User: The target is the ribonuclease VapC from Pseudomonadota.

Target sequence: MRNILVDTGAIVALIRERDSAHERVVALFASLRGTDQLITTWPVVTECAFVLELHRTAFFDWLLESRVEVVDFDLQAVRSMLEWMKGYRDRQIDFADATLVWLAAARNTDLIVTTDYRDFRTYRLPNRRAFHLLLPEA

Starting minibinder: MLKKKLKKLKKAYRKVAYKMAMYVMKTPNPNKPDPSGLTPEQKEKIFDKKTGQYQKILDKLQKKIDIVEKLLNA

Here is the predicted structure of the unmutated complex.
Amino acid sequence: MRNILVDTGAIVALIRERDSAHERVVALFASLRGTDQLITTWPVVTECAFVLELHRTAFFDWLLESRVEVVDFDLQAVRSMLEWMKGYRDRQIDFADATLVWLAAARNTDLIVTTDYRDFRTYRLPNRRAFHLLLPEA
Amino acid sequence: MLKKKLKKLKKAYRKVAYKMAMYVMKTPNPNKPDPSGLTPEQKEKIFDKKTGQYQKILDKLQKKIDIVEKLLNA
């Protein structure tokens, strides 16, 4: 069983036919195993809802029918996120990205579906390992 | 006529690929009770059979697309 993170860009690209990554994301998600566990965080879901304004109800319908687990976190997790962010003081780290880094550590995984190759390629998990980006670059 | 056929084939391919992705993304669903009584092995067999059916359709469409593209480039 693999724990696979999904970010905002991946989910939006799946839902929006016009997204430049749509076909690549569709192909990737079609290839997943029945045993793969997809995980994300509530900040990611919130970003999706803002981006998908006219498709918002369809997005939540899809989410409720999907096998995506949306993981809660508390202020102890936020402390861990802030500690990780200290290594990136020269950058404006997106909070949703920080929550995904925390979740990767919490679920002992480095697998992610993201369209944000430039940022995720540069991140190092608390155990110093890099993310493995499952979505092929354009 | 060939360009129109290619457009139709690619549209069909994208529709089937999207249906396959949607099936994969909602099956199995750990966020919902499973009233079926099926074992994990039985559920895996059903999943593999269904995804295999989608893949057969995609393969057939891809072969047709390849043929038409070759004719257009000849």

Model: The structures and the effects of each swap are inferred from computational predictions, not measured.

User: What does M25A/P28M/E44L do to the binder?

Model: Met25 in helix 1 rests against target Phe29, Leu38 and Trp62, loop residue Pro28 touches target Gly34, and Glu44 in helix 2 has no steady partner. The predicted effect is strongly negative. No reliable pose emerges, so contacts cannot explain the loss.

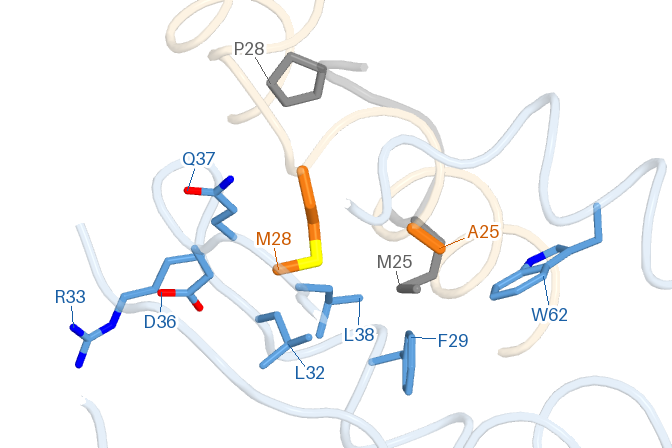
M25A/P28M near target Phe29, Leu38 and Trp62, with old side chains gray, new ones orange and target residues blue. Here and below, any dashes link polar atoms that lie close in one sampled model; the description keeps to bonds found in a majority of the models.

User: What about A21I/P28V?

Model: Ala21 in helix 1 nestles among target Val26, Phe29 and Ala30, while Pro28 meets target Gly34. This mutant has a large negative predicted effect and cannot be placed confidently. Isoleucine may be too bulky for alanine's niche, though neither swap is isolated.

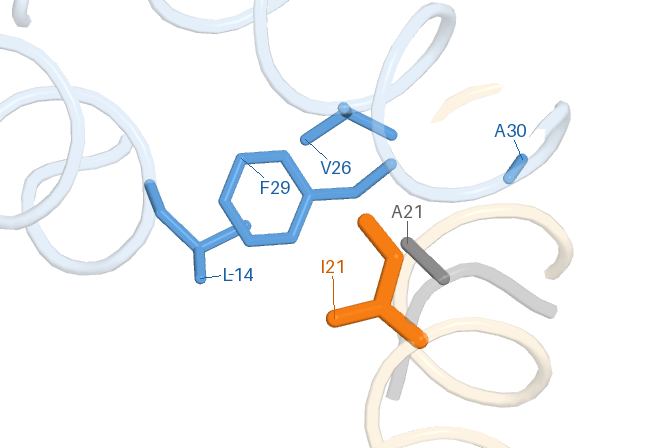
A21I beside target Val26, Phe29 and Ala30.

User: And N31R/K32Y, in the loop?

Model: Asn31 hydrogen-bonds to the target backbone at Ser66 and Val68, and Lys32 forms a salt bridge with target Glu65. The predicted effect is neutral, so the parent sequence stays. Arg31 has no steady partner and binder Asn29 loses its hydrogen bonds, but Tyr32 bonds to target Gln37, perhaps compensating.

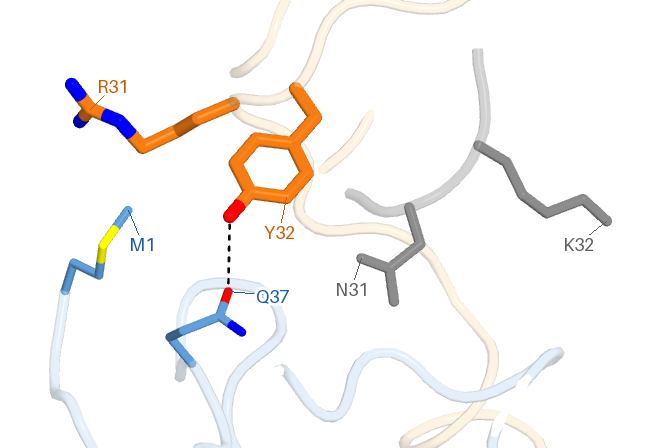
N31R/K32Y near target Met1 and Gln37, with the old binder laid onto the new pose.

User: How does Y18V/K32I fare?

Model: Tyr18 in helix 1 lies against target His22, and Lys32 pairs with target Glu65. The prediction is sharply negative, with no dependable pose. Valine may be too short to replace the ring, and isoleucine cannot form a salt bridge.

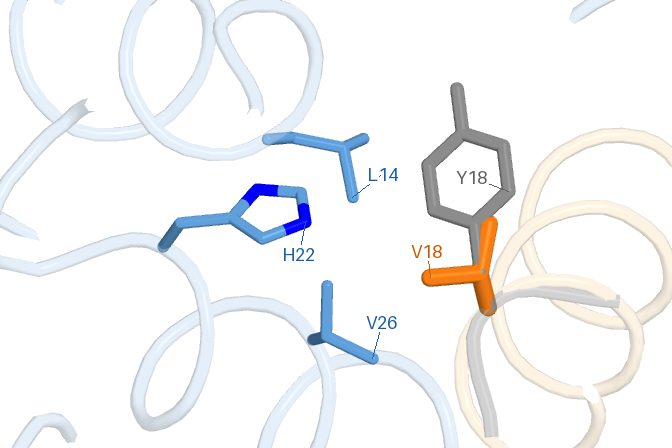
Y18V near target Leu14, His22 and Val26.

User: What happens with M25F/P28E/K32D?

Model: Met25 contacts the target's hydrophobic patch around Phe29, Pro28 its Gly34, and Lys32 its Glu65. The predicted effect is strongly negative, leaving the pose uncertain. A rigid ring may fit the patch poorly, and aspartate could repel target Glu65.

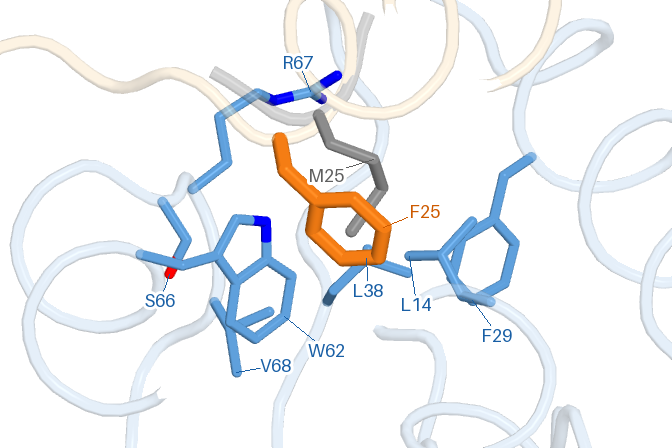
M25F among target Phe29, Leu38 and Trp62.

User: And R14L/V24L/K26T?

Model: Along helix 1, Arg14 forms a salt bridge with target Glu23, Val24 touches target Ala30 and Leu32, and Lys26 leans on target Glu65. The mutant comes out heavily negative in the prediction, without a credible pose. Removing two positive charges near target glutamates may contribute, as may leucine's extra bulk at 24.

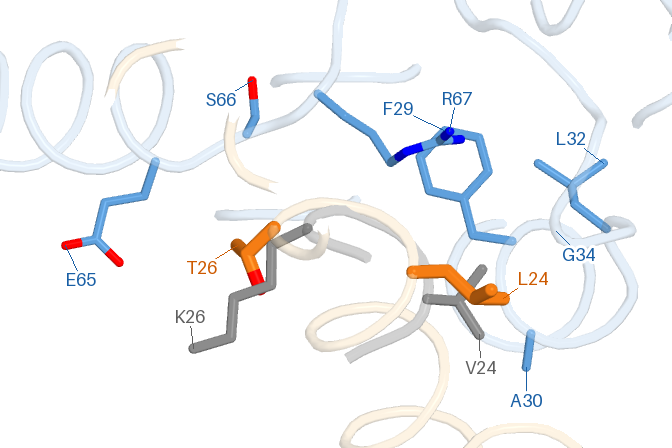
V24L/K26T near target Ala30, Leu32 and Glu65.

User: What about R14E/V24I/K32I?

Model: Arg14 and Lys32 pair with target Glu23 and Glu65, and Val24 sits against target Ala30 and Leu32. Again the predicted effect is large and negative, and the placement is unreliable. Neither salt bridge can form, and the binder's new glutamate probably repels target Glu23.

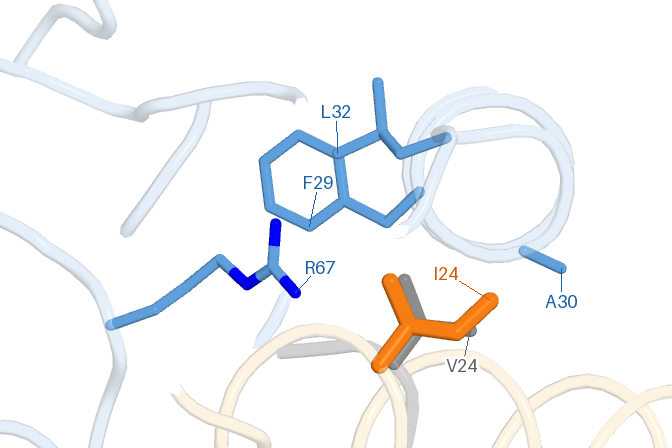
V24I beside target Phe29, Ala30 and Leu32.

User: What does A17H/Y18R/A21G do?

Model: Ala17 in helix 1 grazes target Val26 and Ala30, Tyr18 meets target His22, and Ala21 fills the niche by target Phe29. The predicted effect is negative. His17 contacts target Val26 and Ala27, and Arg18 gains a salt bridge to target Glu17, but Gly21 hardly reaches the surface. Losing alanine's packing and helix-favoring character may outweigh those gains.

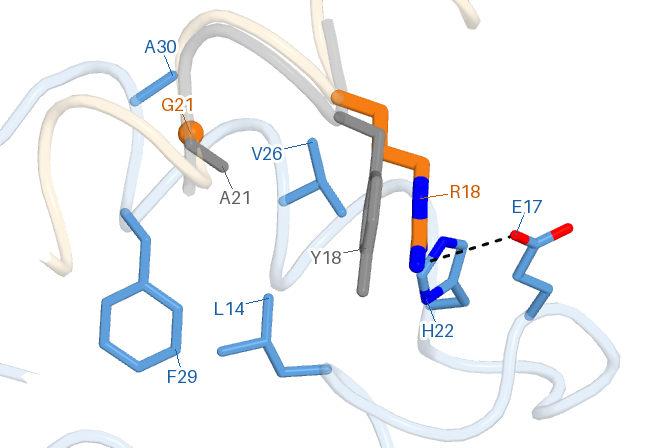
Y18R/A21G near target Glu17, His22, Val26 and Phe29.

User: And M20W/P28N/F47N?

Model: Met20 in helix 1 touches target Ala30, Pro28 meets target Gly34, and Phe47 in helix 2 covers target Arg33 and Gly34. The prediction is negative. Trp20 keeps the old contact and Asn28 bonds to the backbone of target Gly34, but Asn47 disengages. The lost aromatic packing is a plausible cause.

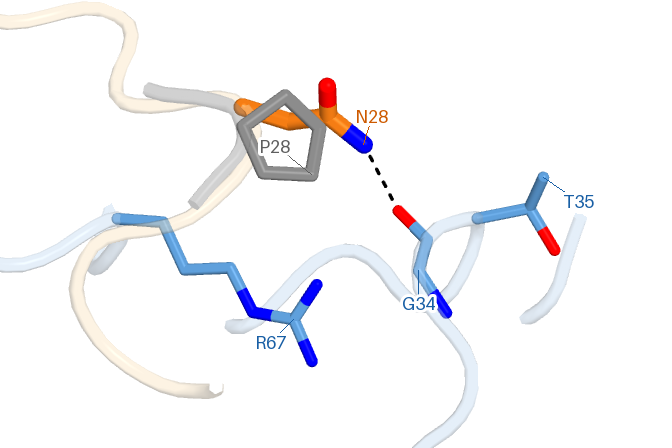
P28N near target Gly34, Thr35 and Arg67.

User: How does P28M/P30V/K43Q fare?

Model: Pro28 and Pro30 touch target Gly34 and Arg67 respectively, while Lys43 in helix 2 has no steady partner. The predicted effect is positive, and this mutant becomes the parent sequence. Met28 reaches target Leu32, Gln37 and Leu38, and Gln43 hydrogen-bonds to target Arg67. The loop also changes partners: binder Asn29 leaves target Glu65 and Ser66 to pair backbone to backbone with target Gly34 and Asp36, and Val30 pairs with that glycine too. Proline restricts the backbone and lacks an amide hydrogen, so replacing both may permit this arrangement, though no single swap can be credited.

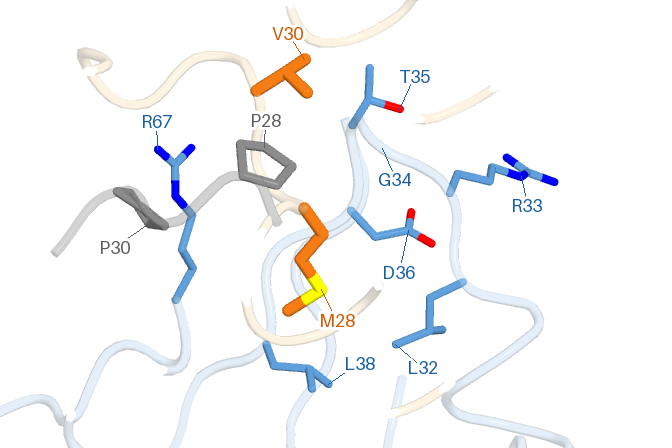
P28M/P30V along target Leu32, Gly34, Asp36 and Leu38.

User: What about M25A/E44L on this parent sequence?

Model: Met25 now contacts target Leu14, Phe29 and Trp62, and Glu44 brushes target Thr35. The prediction is positive, so both swaps carry forward. Ala25 keeps target Phe29 and a backbone bond to target Arg67, while Leu44 settles onto target Gly34 and Thr35, possibly supporting the new loop pairing. The strongly negative first mutant differs from this one only in lacking P30V/K43Q, which shows how much a swap's effect depends on its surroundings.

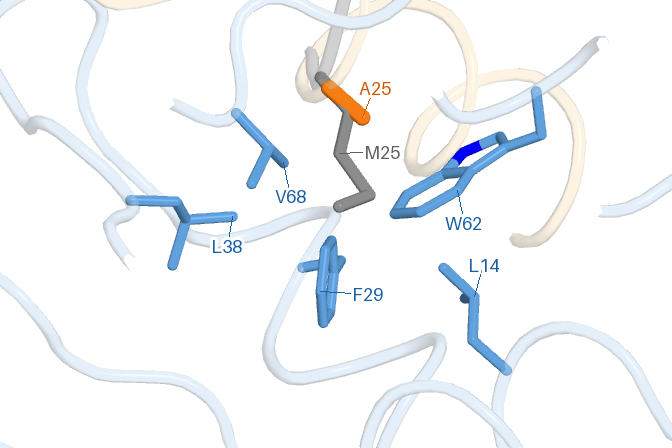
M25A near target Leu14, Phe29 and Trp62.

User: And M22E/V24A/T27Q?

Model: In helix 1, Met22 touches target Leu14, Val24 contacts target Phe29, Ala30 and Leu32, and Thr27 skims target Arg67. A large negative effect is predicted. Glu22 has no steady partner, Ala24 only grazes target Phe29, and Gln27 stays peripheral. Thinner hydrophobic packing is the likely cost.

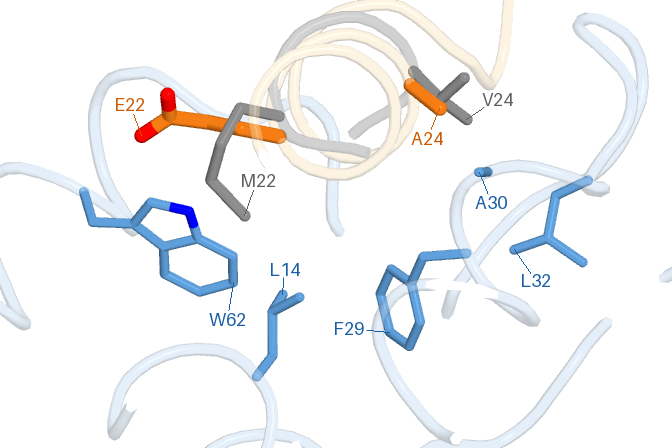
M22E/V24A near target Leu14, Phe29 and Leu32.

User: What does R14K/D34T do?

Model: Arg14 and loop residue Asp34 form salt bridges with target Glu23 and Arg67 respectively. The prediction is essentially unchanged, and the parent sequence stays. Lys14 keeps its bridge while Thr34 loses the other, suggesting that either positive side chain serves at 14 and the bridge from 34 is dispensable.

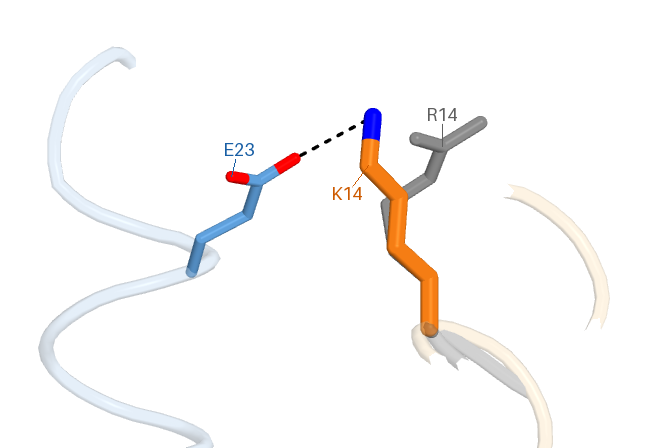
R14K beside target Glu23.

User: What about M28P/K32M/Q43R?

Model: Met28 lies against target Leu32 and Asp36 through Leu38, Lys32 brushes target Arg67, and Gln43 bonds to that arginine. The predicted effect is strongly negative. Pro28 and Met32 make only glancing contacts, Arg43 makes no steady one, and binder Asn29 loses its backbone bonds to target Gly34 and Asp36. Proline probably undoes both the packing and the loop pairing.

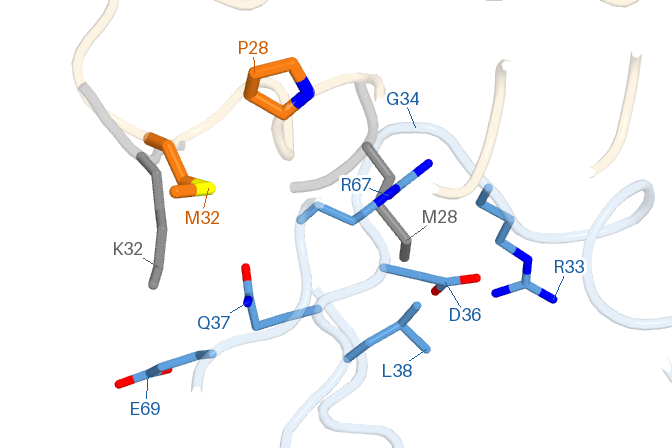
M28P/K32M near target Gly34, Gln37, Leu38 and Arg67.

User: And Y18F/A25L/Q43R?

Model: Tyr18 touches target His22, Ala25 target Phe29, and Gln43 target Arg67. Here the predicted effect is positive, giving a new parent sequence. Phe18 adds target Val26 and Leu25 adds target Trp62, while Arg43 has no steady partner. Fuller hydrophobic coverage probably outweighs the lost hydrogen bond, though the swaps' contributions cannot be separated.

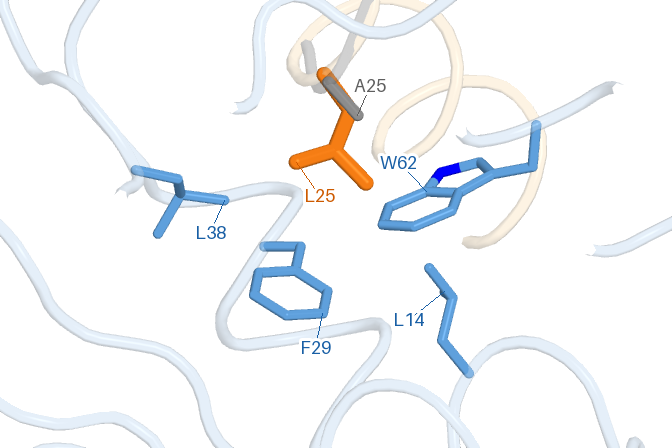
A25L among target Leu14, Phe29, Leu38 and Trp62.

User: How does F18Y/L25K/P33L fare?

Model: Phe18 contacts target His22 and Val26, Leu25 meets target Phe29 and Trp62, and loop residue Pro33 skims target Arg67. The prediction turns sharply negative, with no trustworthy pose. Earlier parent sequences tolerate tyrosine at 18, so lysine's charge in a hydrophobic patch is a likelier cause, although the loop swap may contribute.

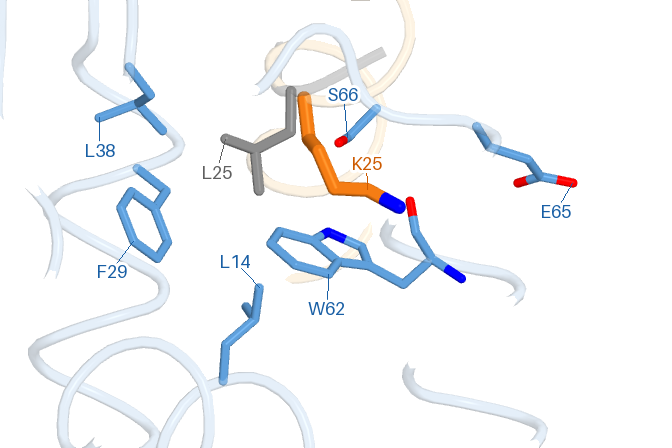
L25K near target Phe29 and Trp62, with the mutant laid onto the earlier design's pose.

User: What happens with F18V/M28K/L44K?

Model: Phe18 rests on target His22 and Val26, Met28 reaches target Leu32 and Leu38, and Leu44 covers target Gly34 and Thr35. The predicted effect is large and negative, and the binder cannot be placed reliably. Losing the ring and charging two packing positions could each weaken the interface.

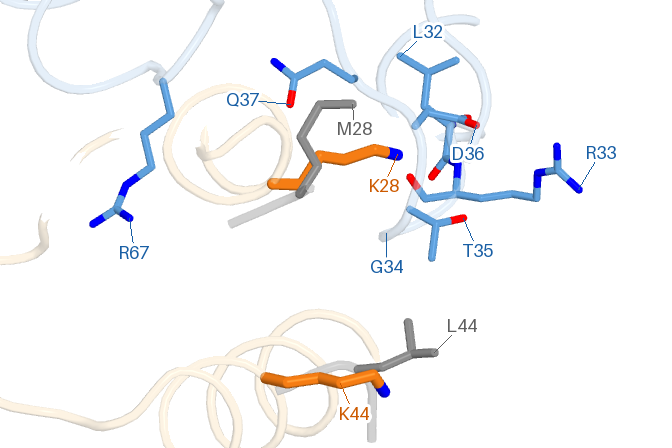
M28K/L44K near target Leu32, Gly34 and Thr35.

User: And V24L/M28Q/L44A?

Model: Val24 and Met28 both touch target Leu32, and Leu44 lies on target Gly34 and Thr35. This mutant is predicted to be strongly negative, with an uncertain pose. Leucine may crowd position 24, glutamine is more polar than methionine, and alanine has little reach, so any of them could contribute.

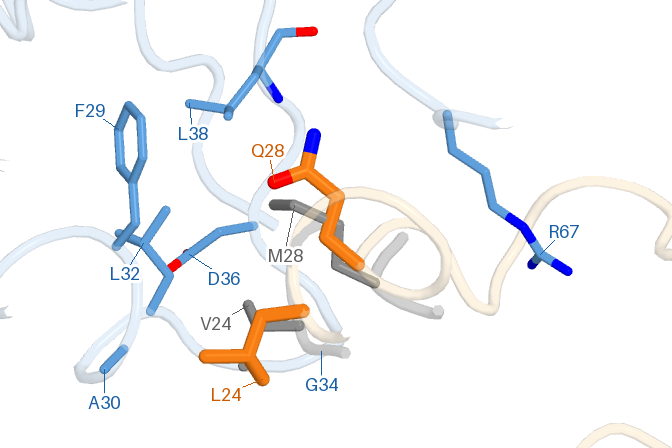
V24L/M28Q near target Ala30, Leu32 and Leu38.

User: Which design is best overall, and what does this target want?

Model: The parent sequence carrying Y18F/M25L/P28M/P30V/K43R/E44L is predicted to be far better than the start, with a confidently modelled interface.

Final sequence: MLKKKLKKLKKAYRKVAFKMAMYVLKTMNVNKPDPSGLTPEQRLKIFDKKTGQYQKILDKLQKKIDIVEKLLNA

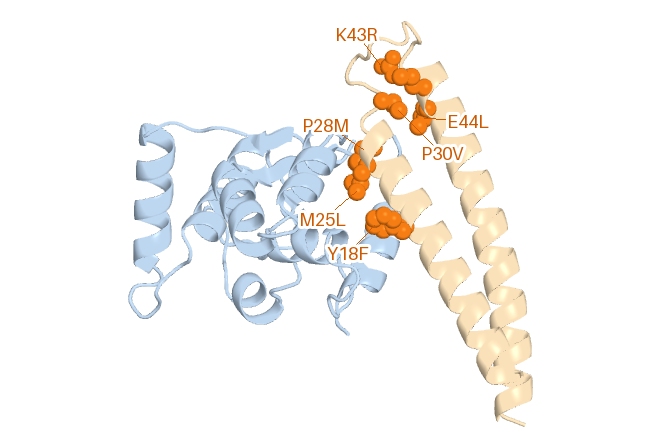
The whole final complex, with the target pale blue, the binder pale orange and side chains that differ from the start as orange spheres.

The predictions favor a hydrophobic face on binder helix 1: an aromatic ring at 18 against target His22 and Val26, small Ala21 and compact Val24 beside target Ala30, Met22 on target Leu14, and Leu25 against target Phe29 and Trp62. At the edge, arginine or lysine at 14 pairs with target Glu23.

They also favor a binder loop without prolines at 28 and 30, its backbone paired with target Gly34 and Asp36 and its Met28 reaching target Leu32 and Leu38. From binder helix 2, nonpolar Leu44 and Phe47 cover target Arg33 through Thr35.

Because the swaps come in groups, rules for single positions remain inferences. The predictions argue against charges at binder positions 22, 25 and 28, resizing 21 or 24, removing the rings at 18 or 47, and giving up the positive charge at 14.